Mutations in a minibinder against a DUF659 domain-containing protein

The target was a DUF659 domain-containing protein from Rhizophagus irregularis.

Target sequence: MQSISNEDQQELEFLLDRAFYSTGIPFNTIDNENFQIFLKKACPSFKIPTQAATKNVLNKPPYFCLTSDGWSNINKEPLINYMITTPKPIFYKSVNTKKQSYNAENIAKGIEDVMIEAGINKFVAVITDNANNMKAAWRILKEKYPNKIFLGC

Starting binder sequence: SAIEQTEREIRFLERLIERLEKIVERIEAKENMSDKDFTLAITLYIIIPILYKMLNKRQRRLAALEEAAAQ

Predicted structure:
Amino acid sequence: MQSISNEDQQELEFLLDRAFYSTGIPFNTIDNENFQIFLKKACPSFKIPTQAATKNVLNKPPYFCLTSDGWSNINKEPLINYMITTPKPIFYKSVNTKKQSYNAENIAKGIEDVMIEAGINKFVAVITDNANNMKAAWRILKEKYPNKIFLGC
Amino acid sequence: SAIEQTEREIRFLERLIERLEKIVERIEAKENMSDKDFTLAITLYIIIPILYKMLNKRQRRLAALEEAAAQ
């Protein structure tokens, strides 16, 4: 559900405008019905964190999210770009994965190594594509880091 | 056309990201965050990167569509 149709885009804009309008200012968004509908349509796999699940693990902002994207350079070497977001994305590094097996264990190890290198305790979430090997990697990582959020988009 | 649709999606995502970033700025400017403020901040710290990833995909798609149309 990554694609947004014209009708869905117009509906999402309407829901967001209603959320801002109906709550006045400041925007009291987490309880707003239109905002929750917007989130479900924009990112169906995302679940809003509970206060209890997040408050004891995290201090004040800023928090880190790790995002990844796969691509190939002009020599057709496979690369993973890692971005760290706060919430604006900042390029962190590219990792050449070579032609080795791209299984869930190797993916999970690669993601974990980046988080450890940059400061594991600051990361609240990891966001990848929805490939099946990524989903399997999330399950591996969730066993070690049950308080971190793993999702695809 | 596919180019026009992709451009509309880009503009929508850009507007949405801007609005959400302003909300984060307001929350972070508060001296005392309520529990709902805290939950919203964490939610937006996750949602905004998702939206940037979606935006980057559309920008790459637009570039590819424009290159194909020029050939």

Every structure and binding outcome described here was computed rather than measured.

The first candidate put aspartate in place of Lys36 and leucine in place of Ile46, both in the binder's second helix. Its predicted binding was about equal to that of the starting design, which remained the running best. Position 36 lost its salt bridge to target Asp31. Leucine kept target Phe46 and Ile149 and traded Ala125 for Pro49 and Leu151, staying among nonpolar partners.

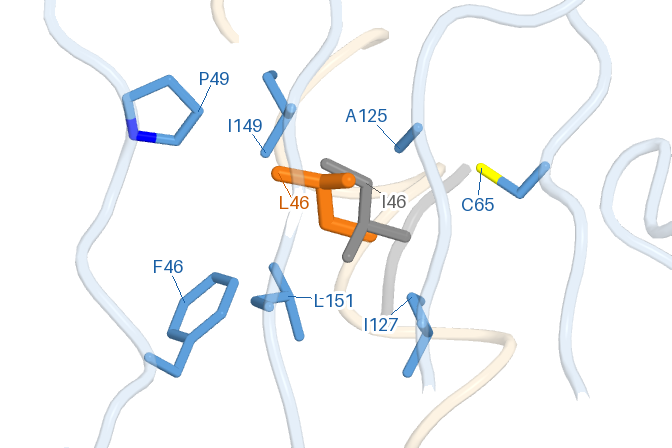
Leucine in place of Ile46 near target Phe46, Pro49, Ile149 and Leu151, with the old side chain gray, the new one orange and target residues blue. Dashes in these pictures mark polar contacts in a single prediction; the text follows the consensus of the predictions, so the two can differ.

Next came isoleucine in place of Phe38, glutamine in place of Leu40 and phenylalanine in place of Lys53. Modelled binding resembled that of the running best. Phe38 had rested against target Thr54 and Lys55, and Lys53 had hydrogen-bonded to the backbone of target Ser68. All three new side chains only grazed the target, but new contacts from binder Thr39, Ile42 and Thr43 may have compensated.

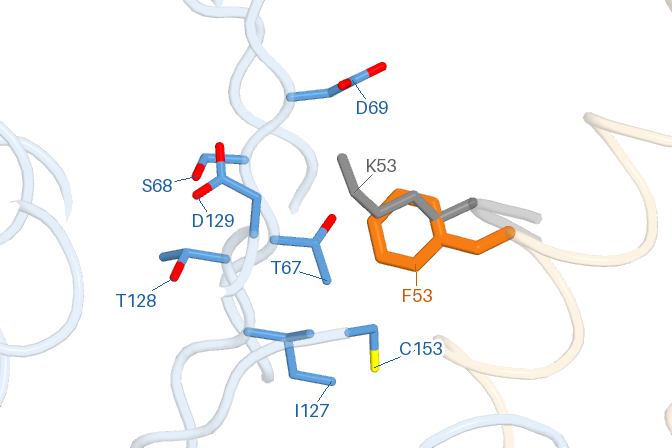
Phenylalanine in place of Lys53, with target Ser68, Ile127 and Cys153.

Applied to the running best, valine in place of Ile23 and phenylalanine in place of Arg58 were predicted to be binding-neutral. The shorter valine, in the first helix, lost target Phe20. Arg58 had no steady partner, whereas phenylalanine met target Gln9, Leu12 and Leu16 in a shifted pose. Gain and loss may have cancelled.

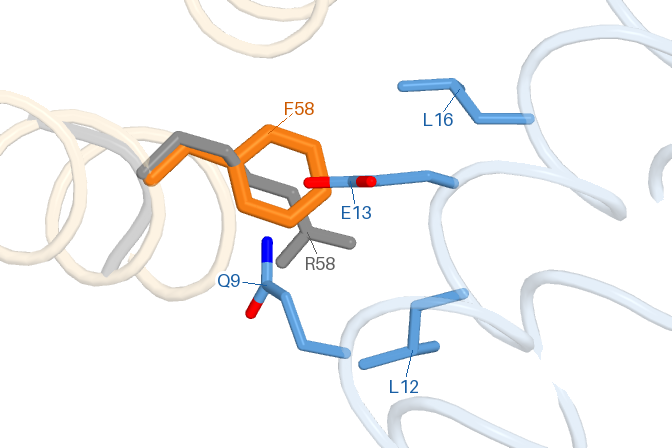
Phenylalanine in place of Arg58 near target Gln9, Leu12 and Leu16, with the old binder laid onto the new pose.

With aspartate in place of Glu28, late in the first helix, binding was expected to increase, and this candidate became the running best. Both acids lay against target Pro61, and binder Ile42 lost contact with target Thr54. The contacts did not explain why the shorter side chain was preferred.

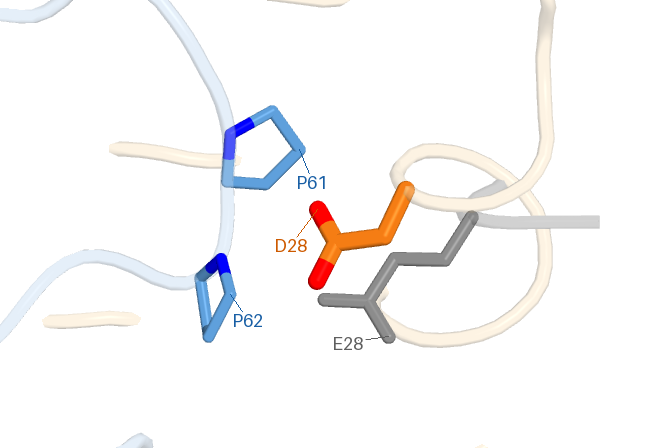
Aspartate in place of Glu28, beside target Pro61 and Pro62.

The predicted effect of leucine in place of Ile46, with glutamine in place of Arg60, was detrimental. Leucine kept target Phe46 and Ile149 and reached Pro49, but gave up Ala125 and Leu151. Glutamine lost the arginine's faint contact with target Asp69 and offered that acid no positive charge. Leucine had been tolerated earlier in other company, so neither mutation could be blamed alone.

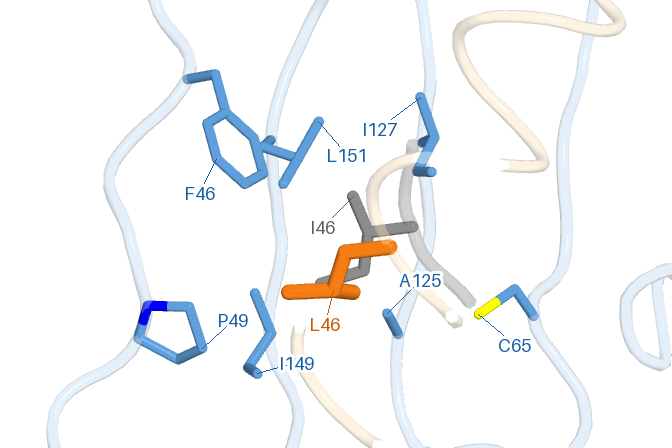
Leucine in place of Ile46, among target Phe46, Pro49, Ala125, Ile149 and Leu151.

With phenylalanine in place of Pro49, midway along the second helix, the computed interface was far worse than that of the running best. Proline had sat against Cys65 and Thr85 on the target's strands. The ring kept both and added target Phe64, Pro87 and Ile127, but binder Arg19 lost target Phe20 and binder Tyr45 lost target Pro62. The bulky side chain probably kept the binder from seating properly.

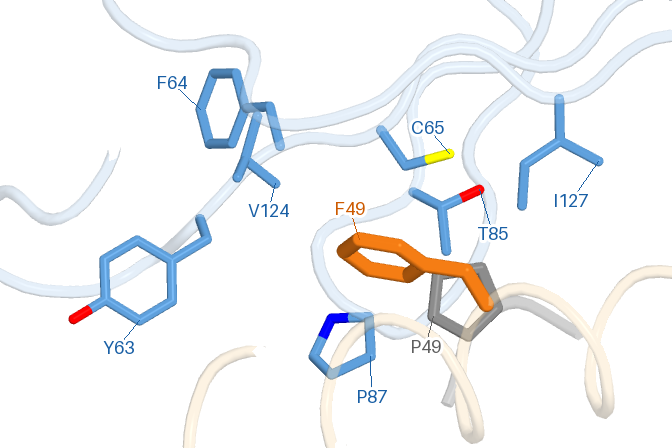
Phenylalanine in place of Pro49, among target Phe64, Cys65, Thr85, Pro87 and Ile127.

Predicted binding with glutamate in place of Phe38 and isoleucine in place of Thr43 trailed that of the running best. Phe38 had covered target Thr54, Lys55 and Tyr63, whereas glutamate only brushed Leu58, Asn59 and Tyr63. Isoleucine kept target Ile30 and exchanged Phe46 for Pro49. An unpaired charge at the interface may have been costly, though the mutations were not separated.

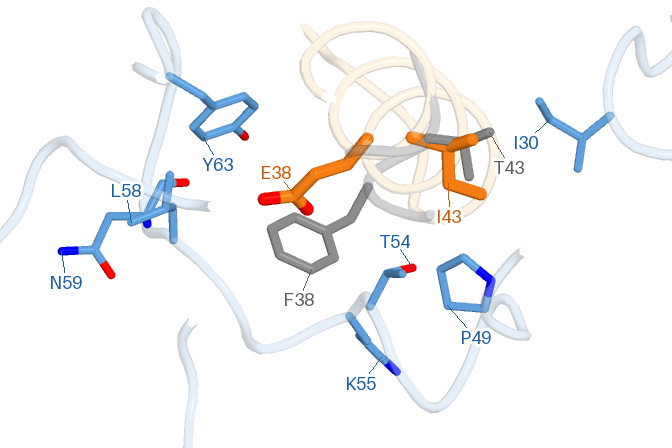
Glutamate in place of Phe38 and isoleucine in place of Thr43, with target Ile30, Pro49, Thr54, Lys55 and Tyr63.

Together, tyrosine in place of Lys36, glutamine in place of Phe38 and serine in place of Ala41 favored binding in the model, and all were carried forward. Tyrosine gave up the salt bridge to target Asp31. Glutamine replaced the ring's packing with a hydrogen bond to the backbone of target Val57, which its uncharged amide can donate. Serine lightly touched target Pro61 and Tyr63, where alanine had no steady contact. Binder Thr39 and Ile42 also engaged target Thr54, and the credit belonged to the group.

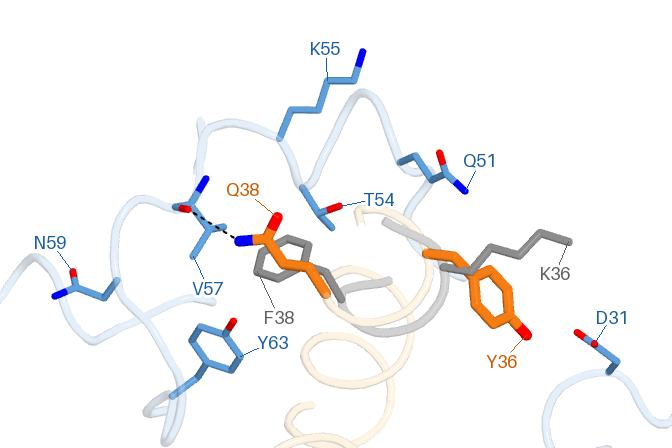
Glutamine in place of Phe38 and tyrosine in place of Lys36 near target Asp31, Gln51 and Val57, with the old binder laid onto the new pose.

With phenylalanine in place of Lys53 as the only mutation, binding was expected to decrease. The hydrogen bond to the backbone of target Ser68 disappeared, as did one from binder Tyr52 to target Lys88. The ring settled only against target Cys153, apparently too little to repay those losses in this setting.

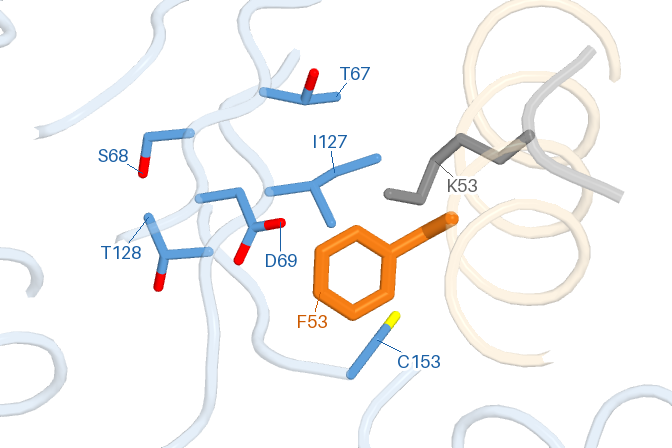
Phenylalanine in place of Lys53, with target Ser68 and Cys153.

The modelled effect of valine in place of Glu21, arginine in place of Tyr45 and arginine in place of Ile47 was strongly detrimental. Valine lay against target Pro87 and Lys88 but could not keep the salt bridge to the latter. Tyr45 had spanned target Pro61, Pro62, Tyr63, Thr86 and Pro87, of which arginine retained only Tyr63. Position 47 lost target Phe35, Leu39 and Phe46, and the pose shifted. Placing charges against two largely nonpolar patches was the likeliest cause, though no mutation was isolated.

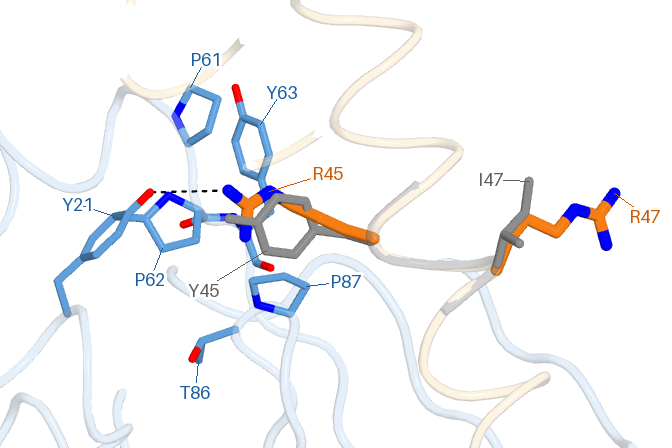
Arginine in place of both Tyr45 and Ile47, with target Pro61, Pro62, Tyr63, Thr86 and Pro87 and the old binder laid onto the new pose.

The predicted interface for lysine in place of Tyr36 and arginine in place of Glu66 was about as good as that of the running best. Tyrosine had only skimmed target Asp31 and Gln51, and lysine lay against target Phe27 without recovering its salt bridge. Position 66 had no steady contact either way. This suggested that Tyr36 had not been essential to the earlier gain.

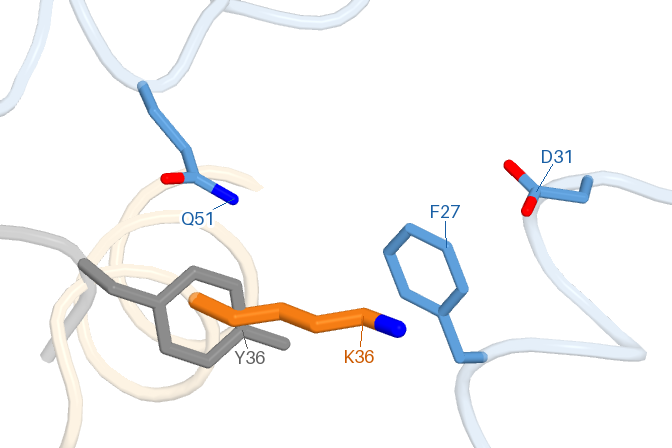
Lysine in place of Tyr36, with target Phe27, Asp31 and Gln51.

Computed binding with alanine in place of Pro49 and phenylalanine in place of Lys53 surpassed that of the running best, and both were kept. Alanine preserved the contacts with target Cys65 and Thr85. The ring again forfeited the bond to target Ser68, but now met Ile127, Thr128 and Asp129 as well as Cys153. Since Phe53 alone had done worse in the same background, alanine made the difference, perhaps by relaxing the helix and letting the ring, one turn along, seat more fully. Alanine was never tried alone.

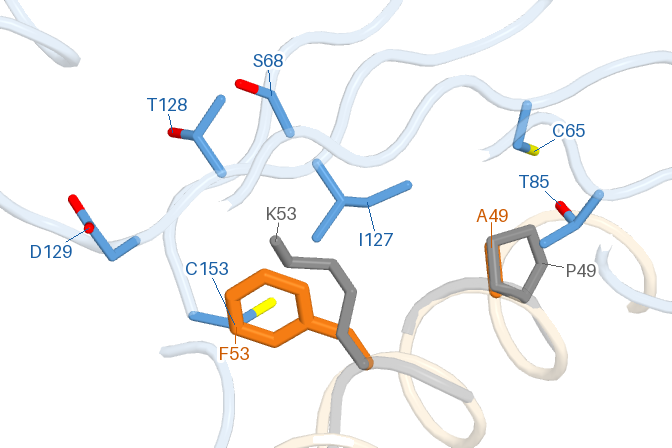
Phenylalanine in place of Lys53 and alanine in place of Pro49 near target Cys65, Thr85, Ile127 and Cys153, with the old binder laid onto the new pose.

Applied to this running best, serine in place of Arg60 was binding-neutral in the prediction. Arginine had formed a salt bridge with target Asp69 and leaned on Trp71, and serine reached neither. Binder Lys57 moved against Asp69, possibly covering the loss.

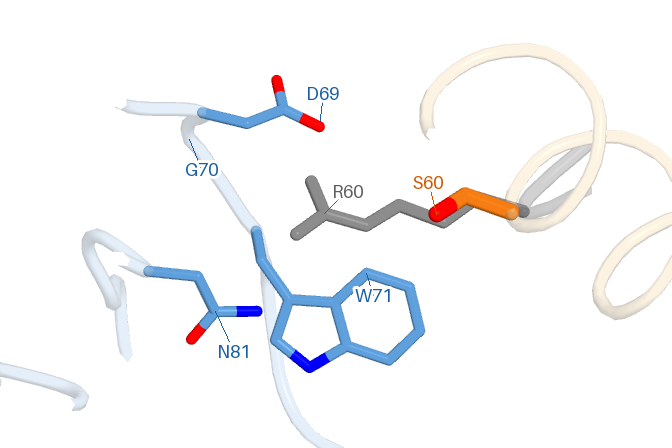
Serine in place of Arg60, with target Asp69 and Trp71.

With histidine in place of Glu9, phenylalanine in place of Tyr36 and tyrosine in place of Lys57, binding was expected to stay level. Glu9 had hydrogen-bonded to target Ser3, Tyr36 had by now reached target Phe27 and the backbone of Ile25, and Lys57 had grazed target Asp129. None of the replacements held a steady contact, so these interactions seemed dispensable.

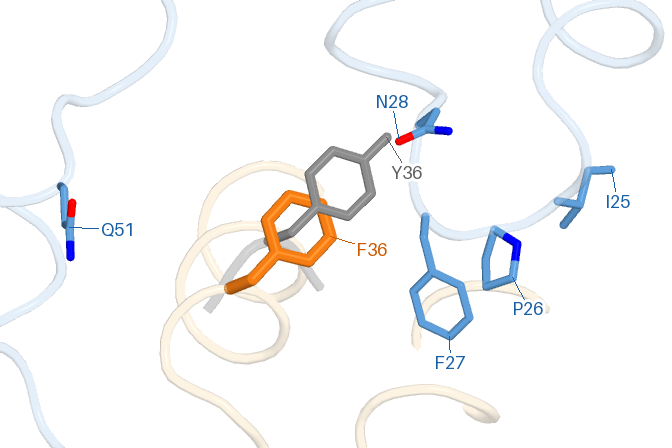
Phenylalanine in place of Tyr36, with target Ile25 and Phe27.

The predicted effect of asparagine in place of Arg26, histidine in place of Ile50 and isoleucine in place of Lys57 was neutral. Position 26 lost its hydrogen bond to the backbone of target Phe20, and position 57 its slight touch on target Asp129. The more polar histidine kept target Cys43 and Cys153 but lost Phe46 and Leu151. New packing by binder Thr43, Ile47 and Phe53 may have offset this.

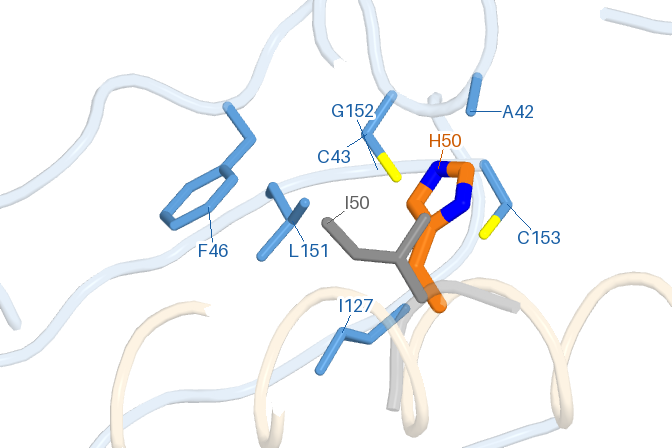
Histidine in place of Ile50, among target Cys43, Phe46, Leu151 and Cys153.

With glutamate in place of Asp35, the modelled interface roughly matched that of the running best. Both acids, at the start of the second helix, made only glancing contact with target Gln51, so the extra length appeared to add little.

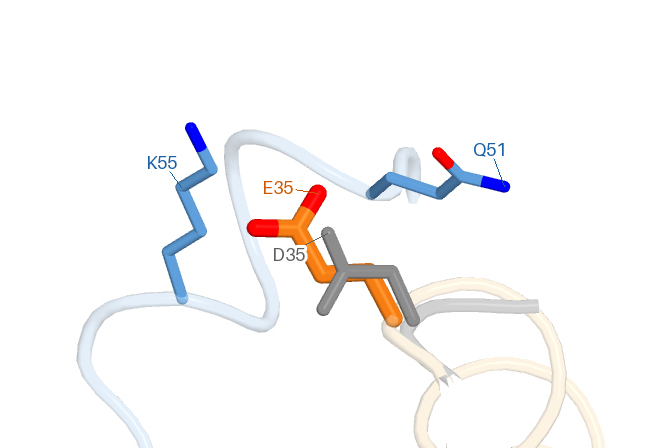
Glutamate in place of Asp35, near target Gln51 and Lys55.

The best design overall carried Asp28, Tyr36, Gln38, Ser41, Ala49 and Phe53. It was predicted to bind far better than the starting design, with a confidently modelled interface.

Final binder sequence: SAIEQTEREIRFLERLIERLEKIVERIDAKENMSDYDQTLSITLYIIIAILYFMLNKRQRRLAALEEAAAQ

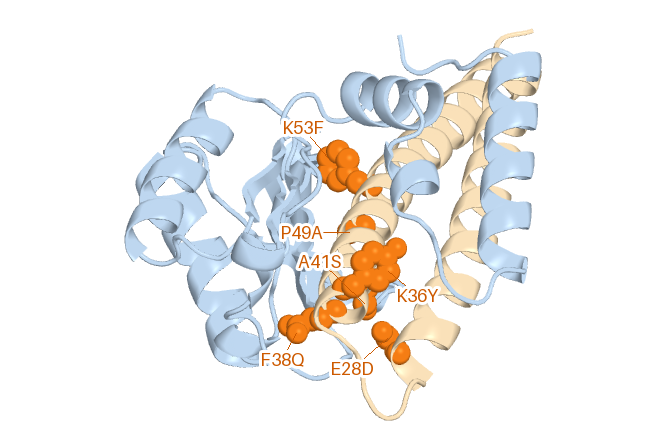
The whole final complex, with the target pale blue, the binder pale orange and side chains that differ from the start as orange spheres.

Against this target, the predictions favored a largely nonpolar core on the binder's second helix: an aromatic at 45 against target Pro62, Tyr63 and Pro87, and aliphatic side chains at 42, 46 and 47, the last two meeting target Phe46. Isoleucine at 50 joined them, though histidine was tolerated. Position 49 suited a small residue against target Cys65 and Thr85, with alanine there accompanying phenylalanine at 53 against target Ile127 and Cys153. In the first helix, Phe12, Leu16 and Ile23 supplied further packing, Arg19 and Glu21 paired with target Asp17 and Lys88, and aspartate was preferred at 28. Glutamine at 38, bonded to the target backbone, belonged to a favorable group, while positions 35, 36, 57, 60 and 66 looked permissive. The predictions argued against bulk at 49 and phenylalanine at 53 while Pro49 remained, and, from combined mutations only, against charges at 38, 45 and 47.